Nanobody design against a Nocardiopsis inositol monophosphatase family protein

The target is an inositol monophosphatase family protein from Nocardiopsis.

Target sequence: PPRPAPPGRGVLTDNTPGPEGIARRVGDRFGYGGYLESGSISLKLCLVAEGSAHLFVKDVPVRDWDVAAPALVLEEVGGLVTRLDGSPFDYRGPYEHTGLVGAADPAACRAVSDWLGC

Starting nanobody, numbered sequentially rather than by an antibody scheme: QVQLVESGGGLVQAGDSLTLSCAASGRTDSVPIMGWFRQHPGKEREFVASILWSNGRTYYADSVKGRFTISRDDVKNMVYLQMNSLKPEDTAVYYCAAARVYSIDRPDLPLDYWGQGTQVTVSS

Folding the sequences together gives this model.
Amino acid sequence: PPRPAPPGRGVLTDNTPGPEGIARRVGDRFGYGGYLESGSISLKLCLVAEGSAHLFVKDVPVRDWDVAAPALVLEEVGGLVTRLDGSPFDYRGPYEHTGLVGAADPAACRAVSDWLGC
Amino acid sequence: QVQLVESGGGLVQAGDSLTLSCAASGRTDSVPIMGWFRQHPGKEREFVASILWSNGRTYYADSVKGRFTISRDDVKNMVYLQMNSLKPEDTAVYYCAAARVYSIDRPDLPLDYWGQGTQVTVSS
């Protein structure tokens, strides 16, 4: 089942010591006050899937092989992973994408992609 | 803007158990992690244990695994450290700590907010 972040208690994850760039903007807009630093795209998606974090958003190039398996895990537990514009990942090519939104709650995922206007 | 107050320290004998408590107040809604560090005489603070509020995931230093248990009461904003089978080398000032920003790959890194500390002394 979806796991929405409680108001004001949402946890973002990214790879910088603190929220920067798109993560900071999304965090400020949607009230994600907590932050977990972790290294790889795959690990951060797993942190969302296991419930340690609620949202991971990134606007840098990502590769199919970094996303496919952890996205399946996140979606199996009720979350959602999309491209920044909200469209689903298509692993048939191109193999590189301009970012992603991964969330424990599909509604949050869609809200973030809608706000980003991609 | 998070205040942390420890309690429960004291003098005990080797083999005894002791429970430390930490009361958190203020902007606790913005701290995903709370935990315990300790400082032995003449040494730098070292990590003991931590717990994520979101799913209760815990982390422990190798020196305390199996003997110490960290737990959390989210309603009361309390964090506890149950210390069993205490040894003289556990003697230290124990600090409750919290952070808004946390590196999950490096649980040993210092956190942002700290209590005043509570002394635990384990005599042989």

Every structure and binding effect described here is computed, not measured.

Does L52F/D105R improve predicted binding? The binder's L52, in CDR2, rests on target S52, while D105, in CDR3, grazes target E37, S38, G39 and L43. No, it makes it far worse. The variant has no reliable pose; both larger side chains may crowd the interface.

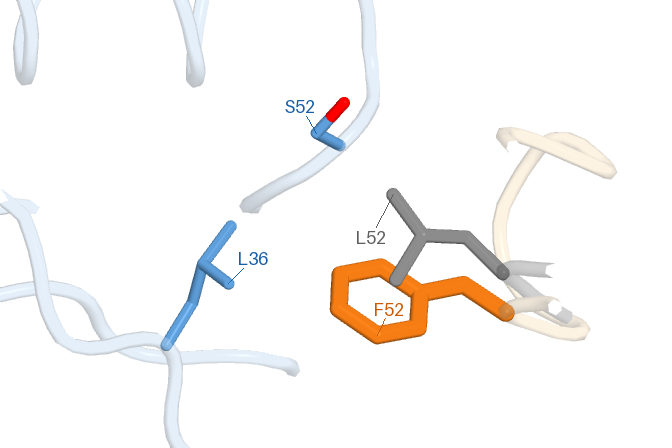
L52F near target L36 and S52, with the old side chain gray, the new one orange and target residues blue. These views use one predicted model apiece and draw its polar contacts as dashes; the text counts only contacts that most of the models share.

Is T28Q/D105Y predicted to damage binding? The binder's T28, in CDR1, brushes target R9, and D105 lies lightly against target E37 to G39 and L43. It is; binding suffers. The placement becomes uncertain, perhaps because a ring fits poorly where the small aspartate sat.

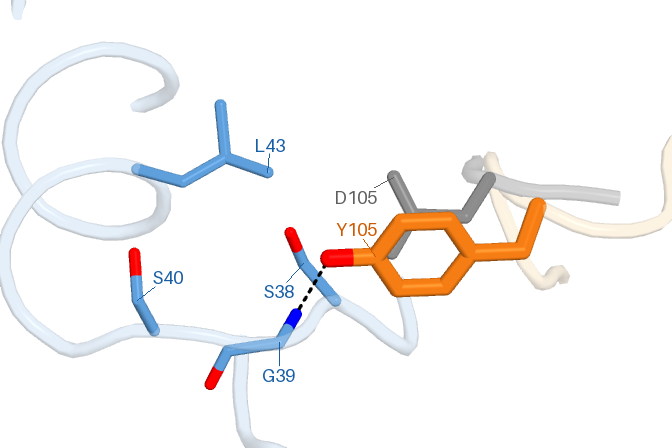
D105Y near target S38, G39, S40 and L43.

Would L52V/D105M make the binder better? It alters the leucine on target S52 and the aspartate near target G39. Probably not; predicted binding looks far worse. No dependable complex emerges. Even a flexible replacement may not suit position 105, though shortening L52 could also be responsible.

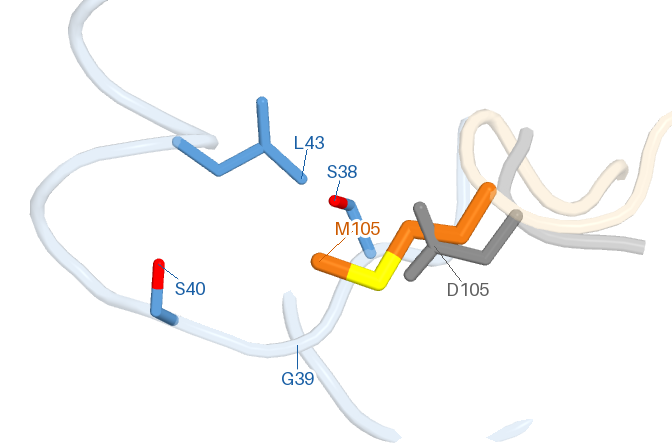
D105M overlaid on the earlier pose, near target S38, G39 and L43.

Does Y102E/D105F improve predicted binding? The binder's Y102, in CDR3, forms backbone hydrogen bonds with target Y35 and E37 and leans on L36; D105 skims the end of that strand. No, it makes it much worse. No pose can be trusted, but glutamate is plausibly a poor substitute for a ring beside the target's leucine.

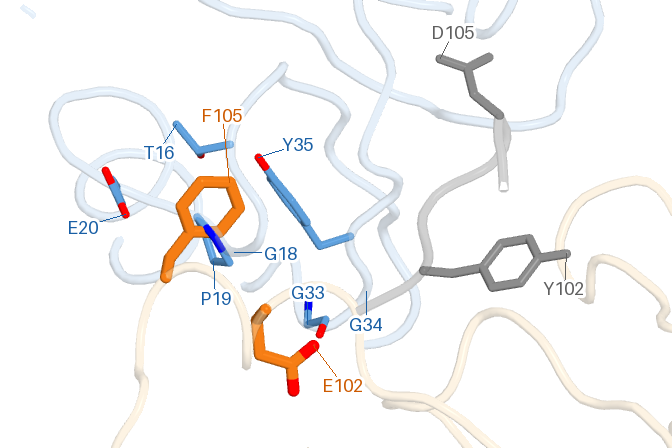
Y102E/D105F overlaid on the earlier pose, with target P19, E20, G34 and Y35.

Is N55D/I104V expected to damage binding? In CDR2, N55 hydrogen-bonds to target S52 and the E50 backbone. In CDR3, I104 pairs with the target's E37 backbone and touches S38 and L47. It is; binding suffers badly. The binder finds no convincing position. Aspartate may repel target E50, and valine may fall short of L47.

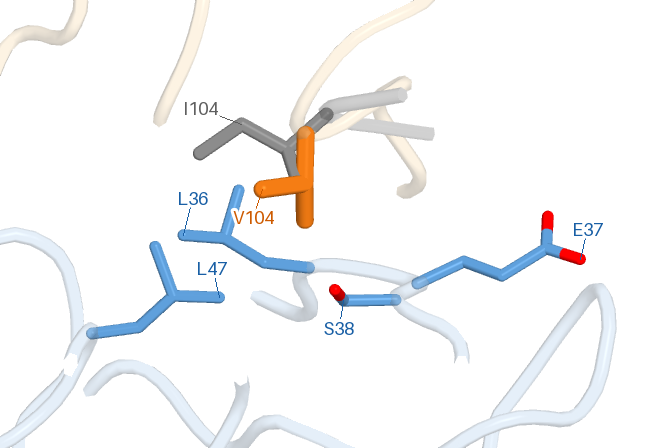
I104V overlaid on the earlier pose, near target L36, E37, S38 and L47.

Would L52A/R57T make the binder better? In CDR2, L52 meets target S52, and R57 forms a salt bridge with target E50. Probably not; modelled binding looks far worse. The pose is unresolved, but threonine cannot keep the salt bridge and alanine offers little packing surface, so either could contribute.

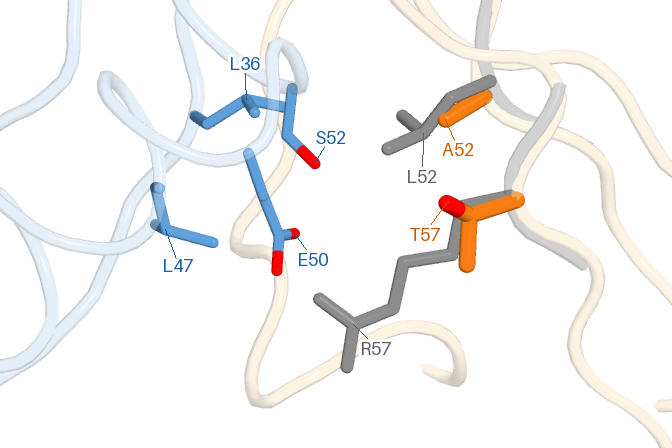
L52A/R57T overlaid on the earlier pose, near target L36, L47, E50 and S52.

Does S54Q/N55G improve predicted binding? In CDR2, S54 hydrogen-bonds to the backbone of target G51 and S52, and N55 to target E50 and S52. Yes, and this variant replaces the starting design as the incumbent. Q54 and G55 only skim the target, and the binder's P32, L52 and W53 lose some packing, but D29 and S30 in CDR1 now engage target R9. Glycine may relax the CDR2 turn and let the binder settle differently.

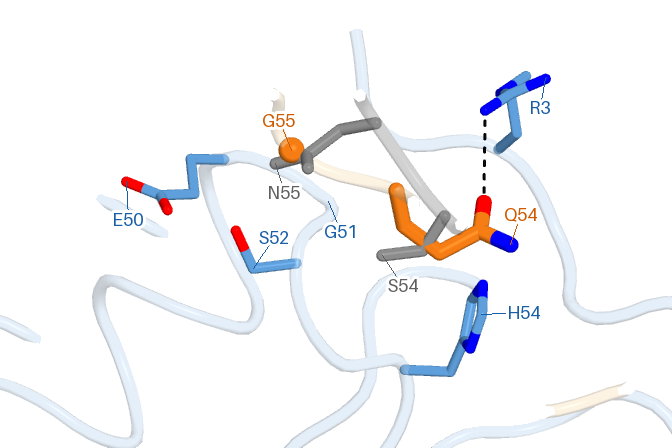
S54Q/N55G near target E50, G51, S52 and H54.

Is Q54L/R57Y predicted to damage binding? The incumbent's Q54 grazes target G51 and H54, while R57 lies against target L47 and pairs with the charge of E50. It is; binding suffers. L54 now rests on target S52 and Y57 on target E50, but this packing probably cannot repay the lost salt bridge.

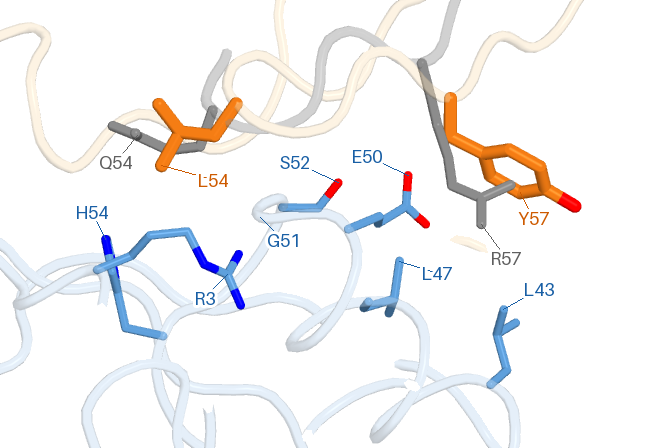
Q54L/R57Y near target L47, E50, G51 and S52.

Would S30N/R100V make the binder better? S30 hydrogen-bonds to the backbone of target G8, R9 and G10, and R100, in CDR3, pairs backbones with target Y35. Probably not; predicted binding looks unchanged, and the incumbent stays. N30 retains only packing on target G33, and D105 loses a bond to target G39. V100 keeps the backbone pairing, which evidently does not require arginine.

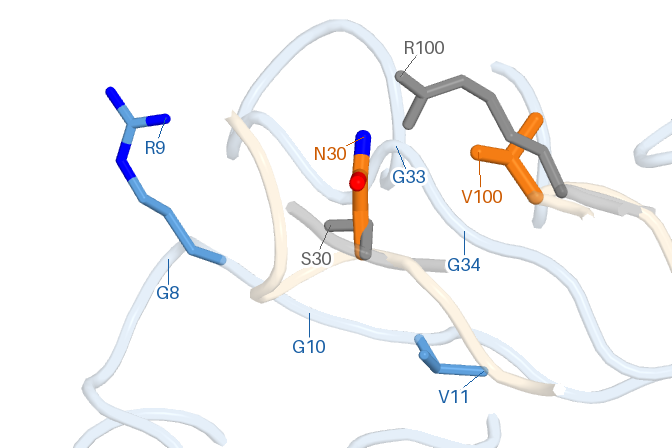
S30N/R100V near target G8, R9, G10 and G33.

Does S30D/V101I improve predicted binding? S30 bonds to the target's G8 to G10 backbone, and V101, in CDR3, sits against target Y35. Yes, and both changes carry forward. D30 touches target G10 and G33, I101 stays on Y35, and the binder's R27 comes near the like-charged target R9. Isoleucine may cover the ring better, or aspartate may suit the nearby positive charge; the round does not separate them.

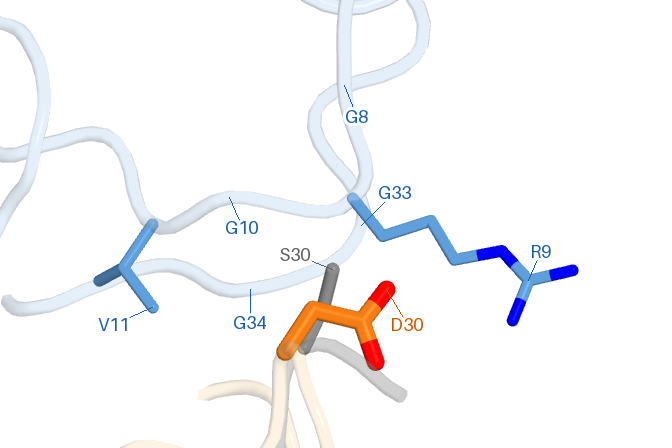
S30D near target R9, G10 and G33.

Is I101L/S103G expected to damage binding? I101 contacts target Y35, and S103, also in CDR3, touches and hydrogen-bonds to target E37. It is; binding suffers severely. No credible pose remains. Glycine removes the hydroxyl and may loosen the paired strand, while leucine's different branching may fit Y35 less well.

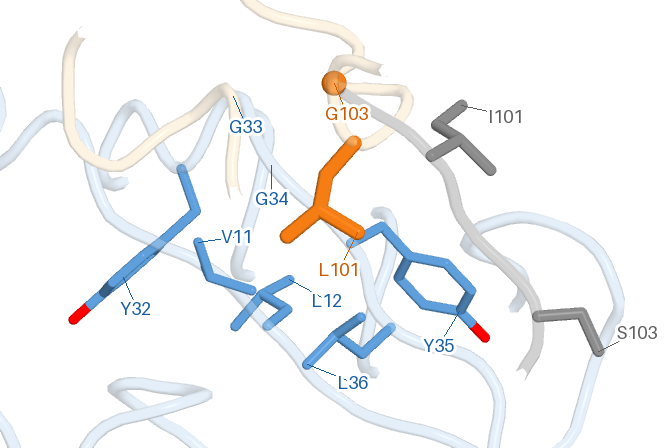
I101L/S103G overlaid on the earlier pose, with target G34, Y35 and L36.

Would R27S/D29E make the binder better? Both CDR1 residues touch target R9, R27 as a like charge and D29 through a salt bridge. Probably not; predicted binding looks about the same, and neither change is kept. S27 makes no lasting contact, and E29 preserves the bridge. Relief from repulsion may be offset by lost packing.

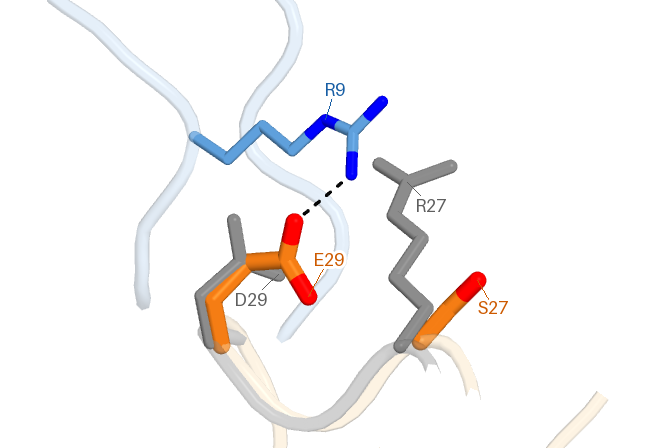
R27S/D29E near target R9.

Does Y102W/I104L improve predicted binding? Both binder residues pair with the target strand's backbone, Y102 also touching target L36 and I104 target L47. Yes, and this becomes the incumbent. The backbone bonds persist, W102 stays on L36, and L104 reaches target L36, L43 and L47, although the binder's D105 nears the like-charged target E37. Fuller burial of the leucine patch is a likely reason, with neither change tested alone.

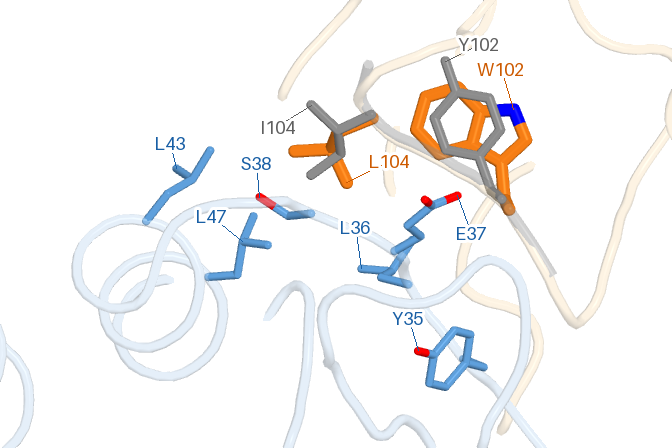
Y102W/I104L near target Y35, L36, E37, L43 and L47.

Is L52V/L104K predicted to damage binding? The incumbent's L52 contacts target L36 and S52, and L104 occupies the leucine patch. It is; binding suffers greatly. The complex is no longer reliably placed. Burying lysine's charge among leucines is probably costly, and valine shortens the reach toward target L36.

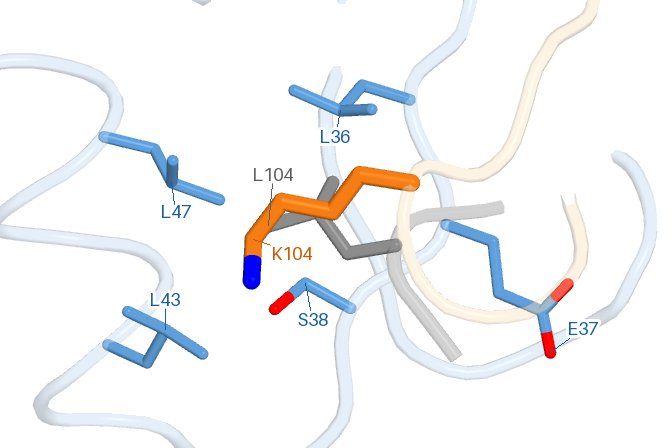
L104K near target L36, L43 and L47.

Would D29G/S103D make the binder better? D29 now only brushes target G8, G10 and H54, while S103 hydrogen-bonds to target E37. Probably not; modelled binding looks far worse. The new contacts are uncertain, but exchanging a hydrogen-bond donor for a negative charge beside E37 is a plausible cause.

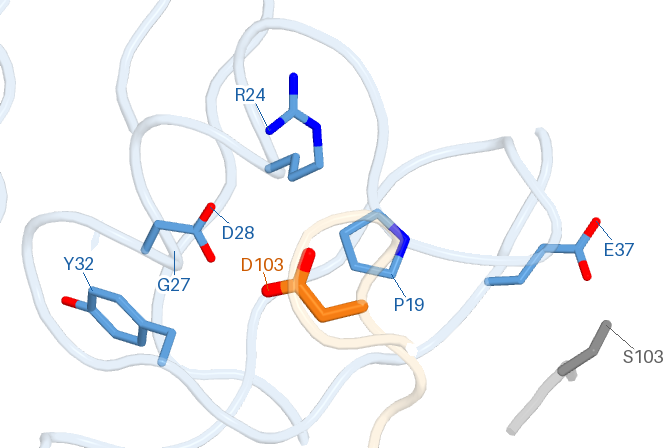
S103D overlaid on the earlier pose, with target R24, D28, Y32 and E37.

Does V31T/Q54G improve predicted binding? V31, in CDR1, has no consistent target contact, and Q54 rests on target G51. Yes, and both changes join the incumbent. T31 still makes no lasting contact, G54 skims target E50 to S52, and D105 gains a hydrogen bond to the target's G39 backbone. The direct contacts explain little, though a second glycine may ease the CDR2 turn.

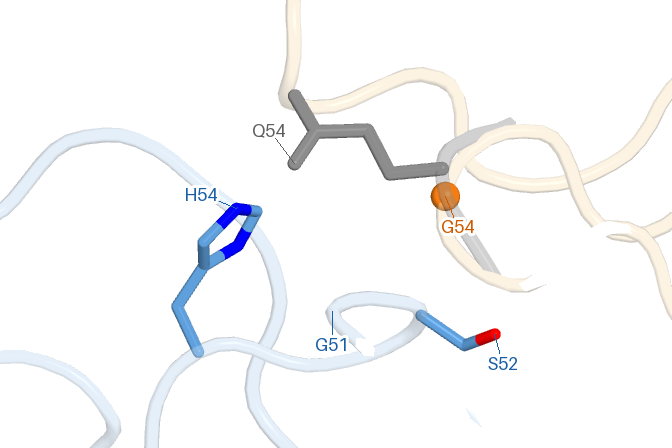
Q54G near target G51, S52 and H54.

Is G54N/D105N expected to damage binding? G54 lies lightly against target E50 to S52, and D105 bonds to target G39 while sitting near the negative E37. It is; binding suffers heavily. No trustworthy pose survives, despite removal of the like charge. Asparagine may be unable to replace the carboxylate at 105, or may constrain the turn at 54.

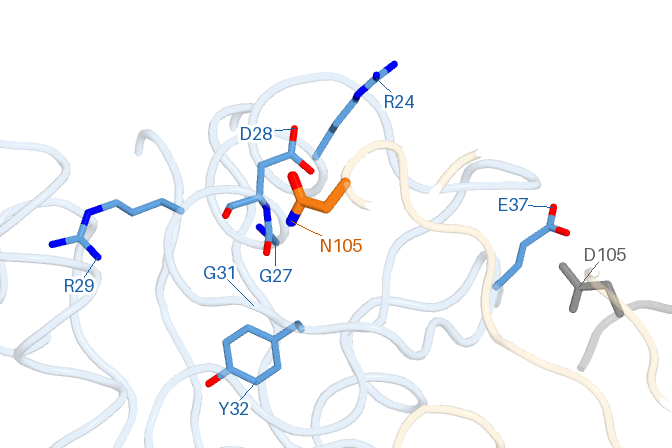
D105N overlaid on the earlier pose, with target R24, D28, Y32 and E37.

The best design overall carries S30D/V31T/S54G/N55G/V101I/Y102W/I104L and is predicted, with a confident interface, to bind far better than the start.

Final sequence: QVQLVESGGGLVQAGDSLTLSCAASGRTDDTPIMGWFRQHPGKEREFVASILWGGGRTYYADSVKGRFTISRDDVKNMVYLQMNSLKPEDTAVYYCAAARIWSLDRPDLPLDYWGQGTQVTVSS

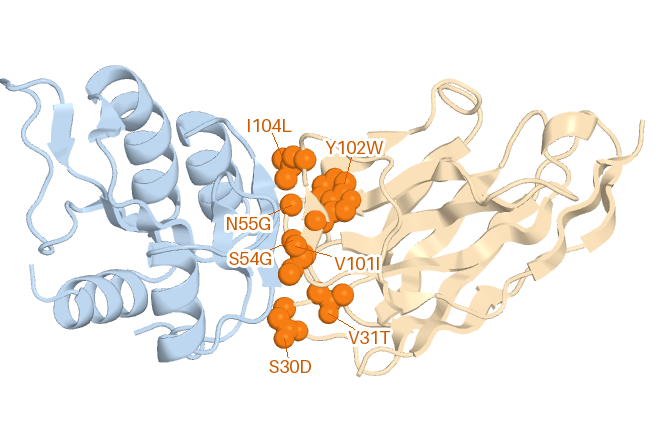
The final complex, with the target pale blue, the binder pale orange and side chains that differ from the start as orange spheres.

The predictions favor a binder whose CDR3 pairs with the target's Y35 to E37 strand through the backbone of positions 100, 102 and 104. Along it, they favor isoleucine at 101 on target Y35, a large aromatic at 102 on L36, serine at 103 bonding to E37, leucine at 104 among L36, L43 and L47, and aspartate at 105 by G39. In CDR2 they favor leucine at 52, glycines at 54 and 55, and arginine at 57 opposite target E50. CDR1 appears more tolerant.

Because changes come in pairs, each preference is an inference. With that caution, the predictions argue against replacing the binder's L52, R57, S103 or D105, since every round that does so fares worse, and against placing charge at 102 or 104, where the target presents leucines.